# Substitutions in a minibinder against lactoylglutathione lyase

The target is lactoylglutathione lyase from Eubacteriales.

Target sequence: MIKGISHIGFDVKNMEAMLDFYCNALGMKKKFSMTFSQALRKMQSEPQAEMNEELTGFMQYLGQMGDKEWFVYLEMAPNQLIELFYQYGEKKELPDIKQYYGYQHFSLEVDNIHELWDRVCQYGIKPDSPIRKGVDGTYQFWLTDPDGNHFEVMEYTKESLQITGDE

Starting binder sequence: SSNKLTYDESKEIFLNLVKQQMVLESGGDADEADEIDEEEAQEYASNSKLFKGIDIKSPEFEEQVNDLHLTMQDPARDAFLTVFRR

Predicted starting complex, target first:
């Protein structure tokens, strides 16, 4: 049975700013991280049923990248993580106007939305919206991280449709 | 840490990947890659499906290696996570 979302992954443009935002401003904890060489050693510690040219090439790439940092897992709550990958090739920016179906946003549940609001404002972050109680019965406001990912912060009430469901 | 590579880092990574591929295809030992010079590696890369269009002498070299990173990192991640989560 599905138990929830394990993690949300990002290719990161500005890792220093992203780590500062999620760890220091939002209070998440680094769970673990790996360099390319650490990841290679992990792969080599498991017997491979069959090596092929493609897998060999990836392992060689990991070796050449060496001790450069590759990814970080941040824990927002028990067993709920954000996965940040150091992207060493620059990707193109998304267009201002979306022309494709796809991903929209994520939302973080908090136990005290006003406490988090005060924390991020005191850290120097300007939220994208005020705190509102929506027609769905849930308190929320919006944030944008340093790489431009837009997300909700929300606190449930007993009236929240996500809790009550359809009547 | 910065996730930006210098020209020298990019060049070293590219040439070593090419040399390792050359040794692999010839059936040689990994140590034989050290005997391949830069000119040999570039000539191989120019005729290779994996590395064609990348030229260390080109003013666009850094952009070309950038594209290599884009094609390598996602599949390498998928391969790693497949093993990591077994």
């Amino acid at each position: 049975m599905i138990k929830g979302i394990s993690h949300i992954g990002f290719d990161v443009k500005n890792m220093e700013a992203m780590l500062d935002f999620y760890c220091n401003a939002l209070g998440m904890k680094k769970k673990f991280s790996m360099t390319f060489s650490q990841a290679l050693r992990k792969m080599q510690s498991e017997p491979q049923a069959e090596m092929n040219e493609e897998l060999t090439g990836f392992m060689q790439y990991l070796g050449q990248m060496g001790d450069k940092e590759w990814f970080v897992y941040l824990e927002m709550a028990p067993n709920q993580l954000i996965e940040l990958f150091y992207q060493y090739g620059e990707k193109k920016e998304l267009p201002d106007i979306k022309q494709y179906y796809g991903y929209q946003h994520f939302s973080l549940e908090v136990d005290n939305i006003h406490e988090l609001w005060d924390r991020v404002c005191q850290y120097g972050i300007k939220p994208d919206s005020p705190i509102r109680k929506g027609v769905d019965g849930t308190y929320q406001f919006w944030l944008t991280d340093p790489d431009g990912n837009h997300f909700e912060v929300m606190e449930y009430t007993k009236e929240s449709l996500q809790i009550t469901g359809d009547e | 840490s910065s996730n930006k590579l210098t020209y020298d880092e990019s060049k070293e990574i590219f040439l070593n990947l090419v040399k390792q591929q050359m040794v692999l295809e010839s059936g040689g030992d990994a140590d034989e890659a050290d005997e391949i010079d830069e000119e040999e590696a570039q000539e191989y890369a120019s005729n290779s499906k994996l590395f064609k269009g990348i030229d260390i002498k080109s003013p666009e070299f850094e952009e070309q290696v950038n594209d290599l990173h884009l094609t390598m990192q996602d599949p390498a991640r998928d391969a790693f996570l497949t093993v990591f989560r077994r």

All structures and binding effects here are computed predictions, and experiments could show something different.

## Q20N

Q20N, in binder helix 1, is predicted to impair binding and is not kept. Gln20 rests against target Gln64, whereas the variant cannot be placed reliably on the target. Asparagine has the same amide on a shorter side chain, but whether reach is the problem is unclear.

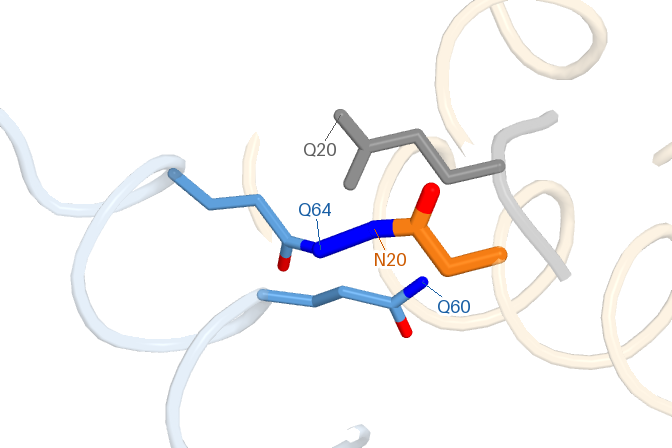
Q20N is shown with the old side chain in gray, the new one in orange, and target Gln60 and Gln64 in blue. In every panel, a dashed line is a polar contact in that particular model; some don't hold up in repeat predictions, and the text doesn't count them.

## F80N+V83R

F80N+V83R is a much poorer predicted binder than the starting design and is discarded. In binder helix 4, Phe80 nestles among target Ala39, Met43, Trp70 and Phe71, while Val83 meets target Glu46. The variant has no dependable modelled arrangement. A small polar amide probably suits that hydrophobic patch poorly, although either substitution could be responsible.

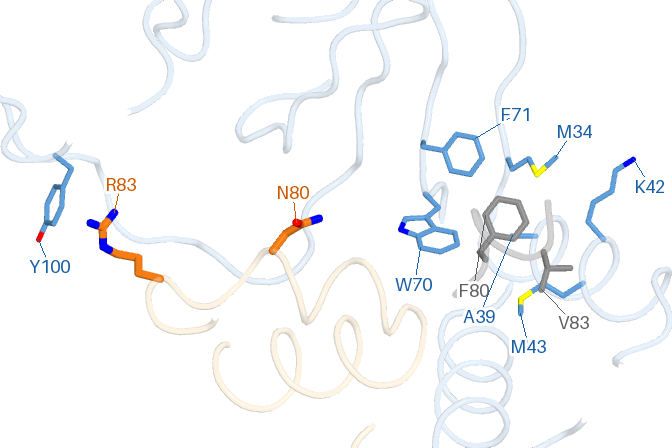
F80N+V83R is overlaid on the earlier design's pose, near target Ala39, Met43, Trp70 and Phe71.

## P75G

P75G is predicted to improve binding greatly and becomes the best design so far. Pro75 in binder helix 4 lies against target Phe58, which glycine only grazes. Binder Ala76 gains contact with target Leu62 and Trp70, and binder Ile13 with target Tyr61. Binder Asp74 is no longer near the similarly charged target Asp11, although binder His69 loses contact with target Met65 and Tyr88. Removing the rigid proline ring may let the helix settle more comfortably.

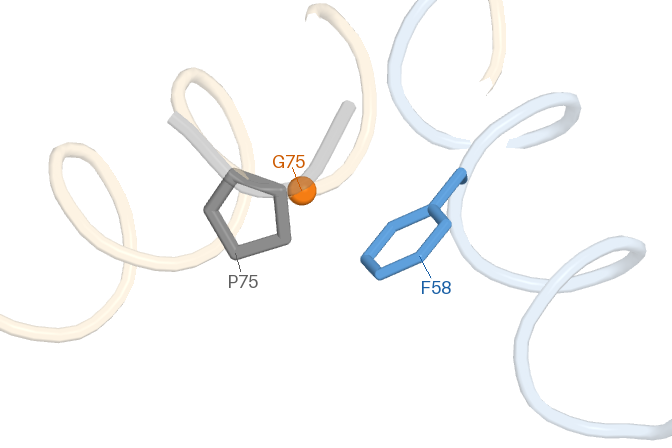
P75G is shown beside target Phe58.

## K4E

Added to the P75G design, K4E is predicted to destabilize the complex severely and is dropped. Lys4, in the binder's N-terminal loop, only brushes target Tyr88, and the variant's position is too uncertain to assign contacts. Repulsion between the new glutamate and nearby target Glu90 is a plausible cause.

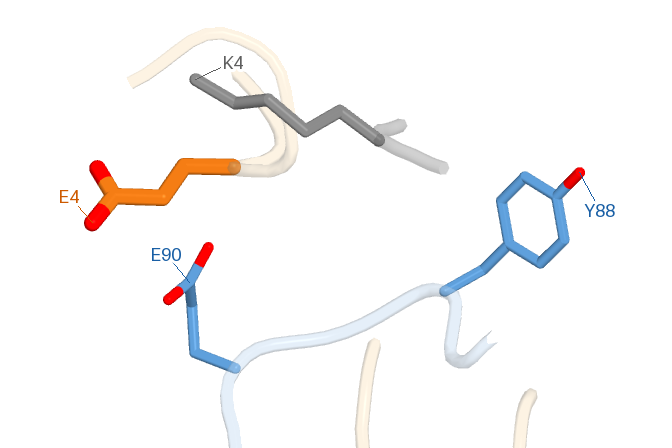
K4E is overlaid on the earlier design's pose, with target Tyr88 and Glu90.

## L17V+Q21M

L17V+Q21M is predicted to bind better, and both substitutions join P75G in the best design so far. In binder helix 1, Val17 retains leucine's contacts with target Gln60, Tyr61 and Gln64. Gln21 hardly reaches target Glu53 and Gln60, but Met21 lies along target Glu53, Thr56 and Gly57. Binder Gln20 and Leu24 now meet target Gln60, and binder Ile13 meets target Met65.

This broader packing may outweigh the loss of binder Glu9's salt bridge to target Lys68 and binder Asn3's hydrogen bond to the target Lys13 backbone. Neither substitution can be credited alone.

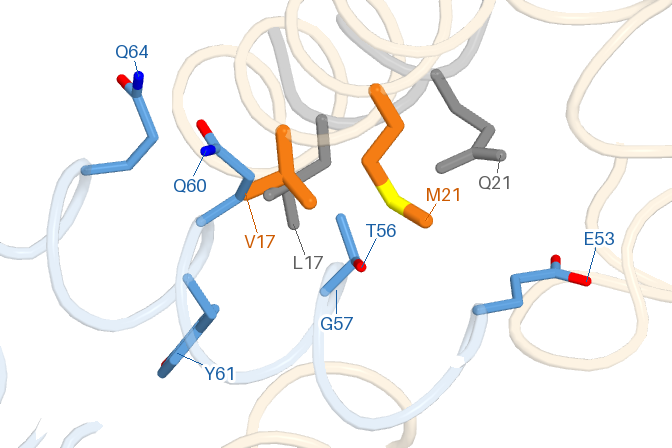
L17V+Q21M is shown with target Glu53, Thr56, Gly57, Gln60, Tyr61 and Gln64.

## Q20N with Val17, Met21 and Gly75

In this background, Q20N leaves predicted binding about the same and is not adopted. Binder Asn20 hydrogen-bonds to target Gln60 in place of glutamine's packing contact. Since the same substitution is unfavorable in the starting design, its effect appears to depend on the surrounding interface.

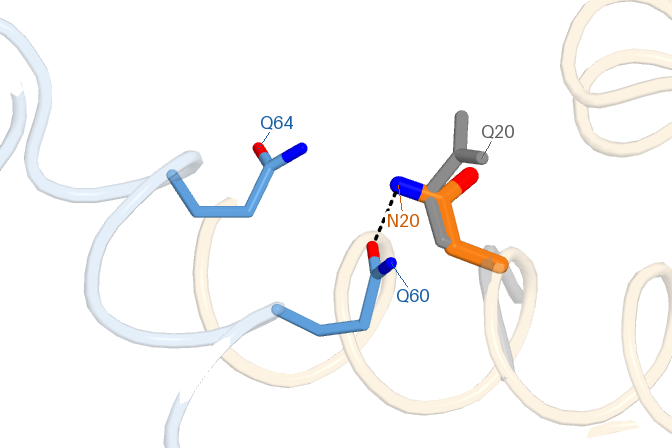
Q20N is shown near target Gln60 and Gln64.

## F84M

F84M has little effect on predicted binding, so Phe84 stays. In binder helix 4, the ring contacts target Phe32 and Met34, whereas methionine contacts target Lys42. Binder Arg85 also loses its hydrogen bond to target Tyr73 and its salt bridge to target Glu83. This end of the helix seems to tolerate different arrangements.

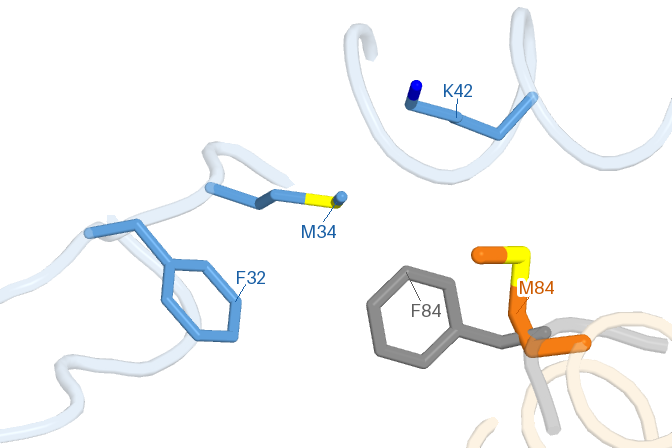
F84M is shown with target Phe32, Met34 and Lys42.

## M21N+K49R

M21N+K49R is a poorer predicted binder and is set aside. Binder Asn21 still touches target Thr56, but replaces methionine's packing against target Glu53 and Gly57 with hydrogen bonds to their backbone. Binder loop residue 49 only skims target Glu53 as either lysine or arginine, while binder Tyr44 gains a hydrogen bond to that glutamate. The new polar contacts may not repay the cost of shedding water, though the substitutions' effects cannot be separated.

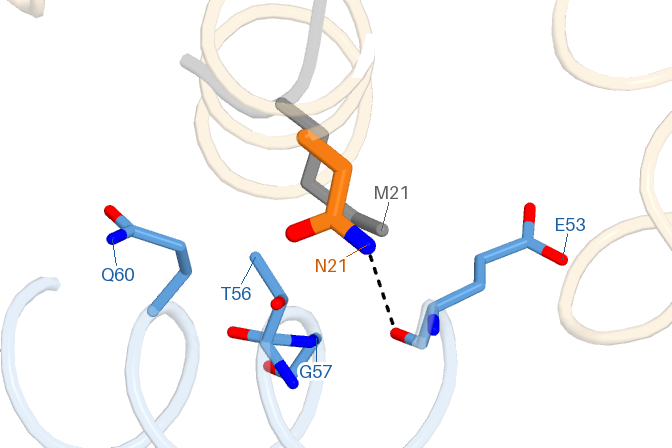
M21N is shown with target Glu53, Thr56, Gly57 and Gln60.

## N16G+Q20N

With N16G+Q20N, predicted binding is essentially unchanged, and neither substitution is kept. In binder helix 1, Gly16 gives up asparagine's hydrogen bond and packing with target Gln64. Binder Asn20 maintains contact with target Gln60 and adds a hydrogen bond to it. The Gln64 interaction thus looks dispensable or replaceable.

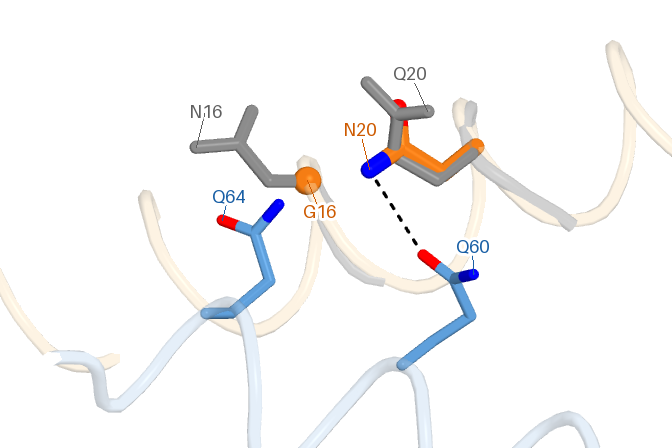
N16G+Q20N is shown beside target Gln60 and Gln64.

## I13L+K49M

I13L+K49M is predicted to bind worse and is not carried forward. Leu13 in binder helix 1 keeps isoleucine's contacts with target Tyr61 and Met65 and adds target Gln64, while binder Met49, like lysine, scarcely meets target Glu53. Binder helix 4 gains some packing, but binder Asn16 loses its hydrogen bond to target Gln64, and binder Val17 parts from target Tyr61. Leucine's different branching might shift helix 1, but the contacts give no clear explanation.

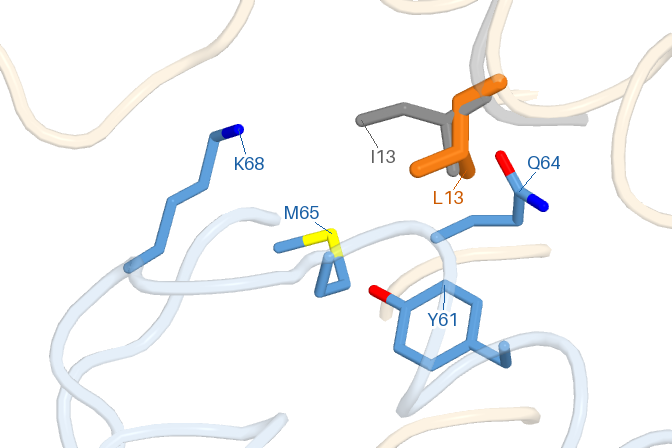
I13L is shown with target Tyr61, Gln64, Met65 and Lys68.

## V17T+S48G

V17T+S48G is predicted to impair binding sharply and is rejected. Binder Val17 sits against target Gln60, Tyr61 and Gln64, and binder loop residue Ser48 hydrogen-bonds to target Glu53. No trustworthy placement emerges for the variant. Threonine puts a hydroxyl into a packed site, while glycine removes a hydrogen-bonding group and may loosen the loop. Either change could contribute.

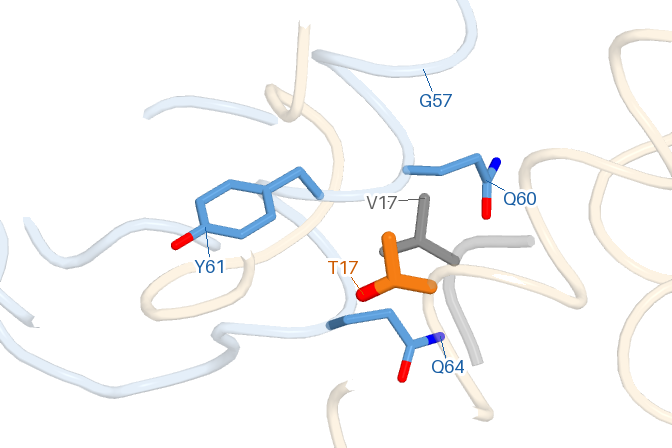
V17T is overlaid on the earlier design's pose, near target Gly57, Gln60, Tyr61 and Gln64.

## K4R

K4R is predicted to bind about as well as the best design so far, which retains Lys4. In this background, binder Lys4 forms a salt bridge with target Glu90, whereas arginine makes only glancing contact with target Tyr88 and Glu90. Together with K4E, this suggests that avoiding negative charge matters more than forming that particular bridge.

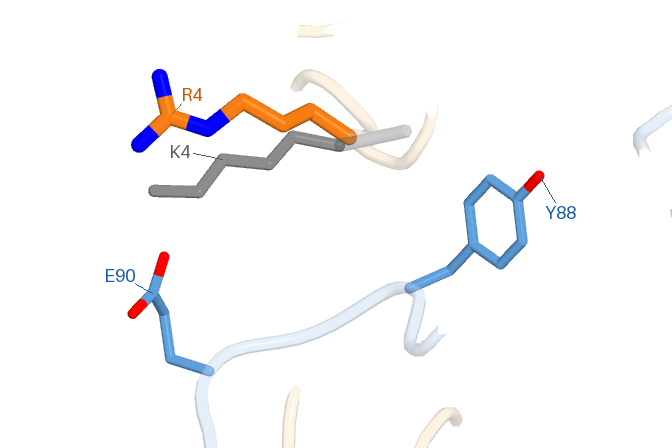
K4R is shown with target Tyr88 and Glu90.

## L24Q

L24Q makes no appreciable difference to predicted binding and is not retained. Leu24 in binder helix 1 leans on target Gln60, and glutamine hydrogen-bonds to it instead. The target side chain offers both methylene groups and an amide, which may explain why either partner serves.

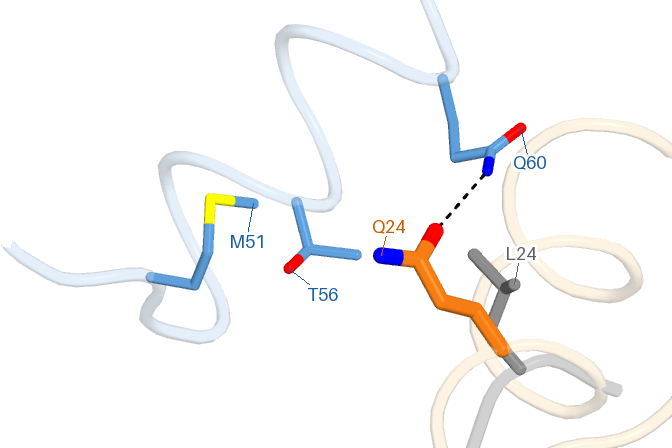
L24Q is shown near target Met51, Thr56 and Gln60.

## G75Q

G75Q is predicted to destabilize the complex, so Gly75 remains. Glutamine restores packing against target Phe58, but binder Met72 loses contact with target Gly57, and binder Ala76 with target Leu62. Binder Glu25 also approaches the like-charged target Glu53, although binder Arg77 escapes a similar pairing with target Lys91. Proline and glutamine both engage Phe58 and both fare worse than glycine, suggesting that bulk here hinders neighboring contacts.

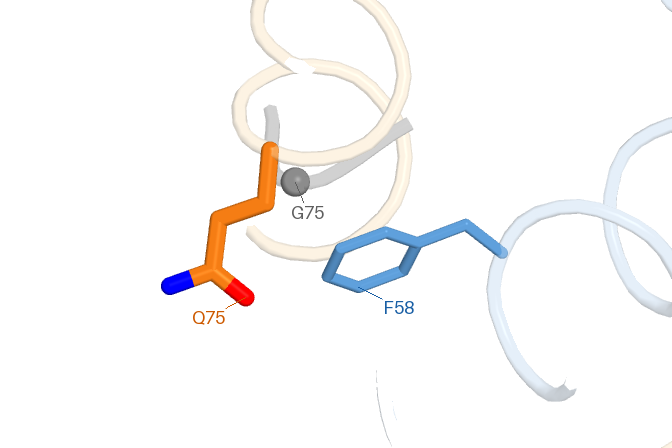
G75Q is shown next to target Phe58.

## N3F+F80K

N3F+F80K is a far poorer predicted binder and is discarded. Binder loop residue Asn3 contacts target Tyr86 and Tyr88 and hydrogen-bonds to the target Gln87 backbone. Binder Phe80 sits among target Met34, Ala39, Met43, Trp70 and Phe71. The variant's binding geometry is unresolved. Burying lysine's charge in that nonpolar patch would probably be costly, but phenylalanine at position 3 may also contribute.

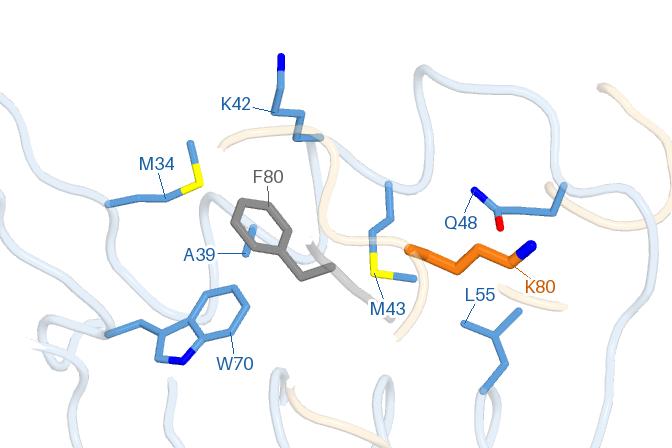
F80K is shown with target residues including Met34, Ala39, Lys42, Met43 and Trp70.

## M21F

M21F is predicted to bind much worse, and Met21 stays. Phenylalanine touches the same target residues, Glu53, Thr56 and Gly57, but interactions elsewhere suffer. Binder Asn3 loses its hydrogen bond to the target Gln87 backbone, binder Lys4 its salt bridge to target Glu90, and binder Ile13 its contact with target Tyr61. Binder Glu25 also nears target Glu53. A rigid ring may displace the binder where flexible methionine can follow the surface.

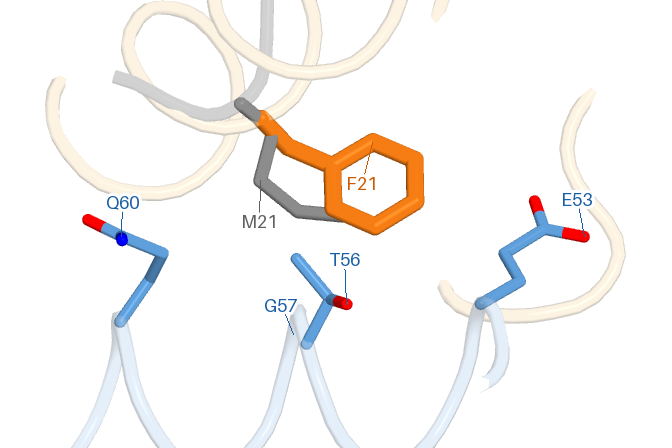
M21F is shown against target Glu53, Thr56, Gly57 and Gln60.

## N3R

The predicted stability of the complex is similar with N3R, which is not adopted. Binder Arg3 preserves packing with target Tyr86 and Tyr88 but lacks the hydrogen bond to the target Gln87 backbone. Binder Leu5 gains contact with target Met65, and binder Leu50 takes over from binder Met72 at target Gly57. The hydrogen bond seems nonessential when this packing is present.

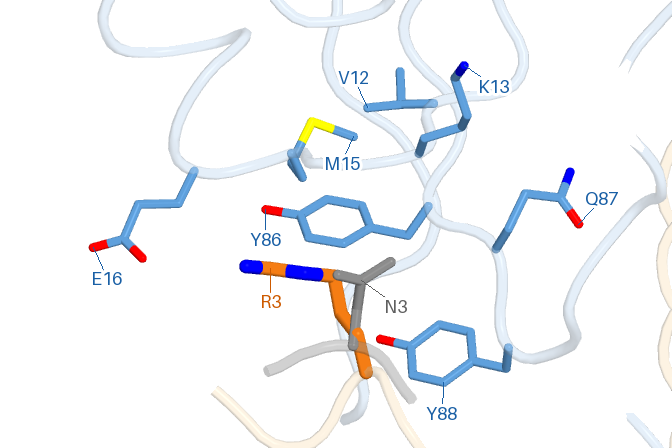
N3R is shown with target residues including Val12, Tyr86, Gln87 and Tyr88.

## L50I+F80M

L50I+F80M is a comparable predicted binder, leaving the best design so far unchanged. Binder loop residue Ile50 keeps leucine's contact with target Glu54 but not Glu53. Binder Met80 still meets target Met43, Trp70 and Phe71, exchanging target Met34 and Ala39 for Phe85. Binder Phe84 trades target Phe32 for Lys42. Methionine plausibly preserves the nonpolar character of position 80, which asparagine and lysine do not.

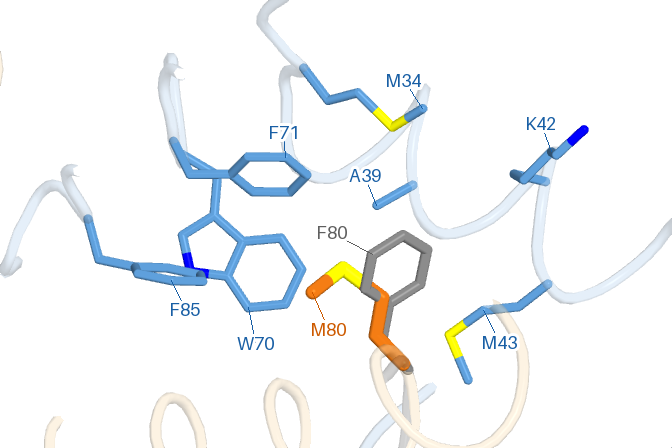
F80M is shown among target Met34, Ala39, Met43, Trp70, Phe71 and Phe85.

## L17V+Q21M+P75G

The best design overall carries L17V+Q21M+P75G. It is predicted to bind far better than the starting design, with a confidently modelled interface.

Final binder sequence: SSNKLTYDESKEIFLNVVKQMMVLESGGDADEADEIDEEEAQEYASNSKLFKGIDIKSPEFEEQVNDLHLTMQDGARDAFLTVFRR

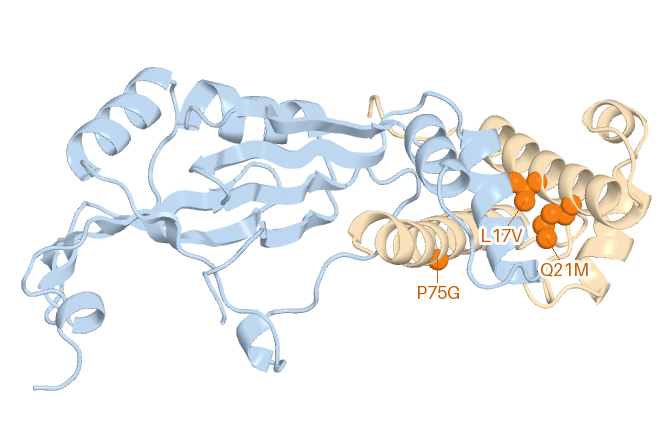
The final complex is shown with the target in pale blue, the binder in pale orange, and the side chains of L17V+Q21M+P75G as orange spheres.

The predictions favor an interface carried by binder helices 1 and 4, with support from loops. In helix 4, they favor glycine over proline or glutamine at position 75, beside target Phe58. They also favor a large nonpolar side chain, phenylalanine or methionine, at position 80 against target Met43, Trp70 and Phe71. Binder His69 and Gln73 hydrogen-bond to target Tyr61, and binder Arg77 pairs with target Asp11, but no variant tests these positions.

In binder helix 1, the favored combination is Ile13, Val17 and a flexible Met21, laid along the target helix from Glu53 to Met65. In this background, binder positions 16, 20, 24 and 84 tolerate the alternatives tried, and positions 3 and 4 each accept arginine.

The predictions argue most directly against negative charge at binder position 4, phenylalanine at 21 and added bulk at 75. Polar or charged replacements at 17, 21 and 80 also look unfavorable, although that evidence comes from paired substitutions. Overall, they favor side chains that let both helices fit together against the target over those that merely add a local contact.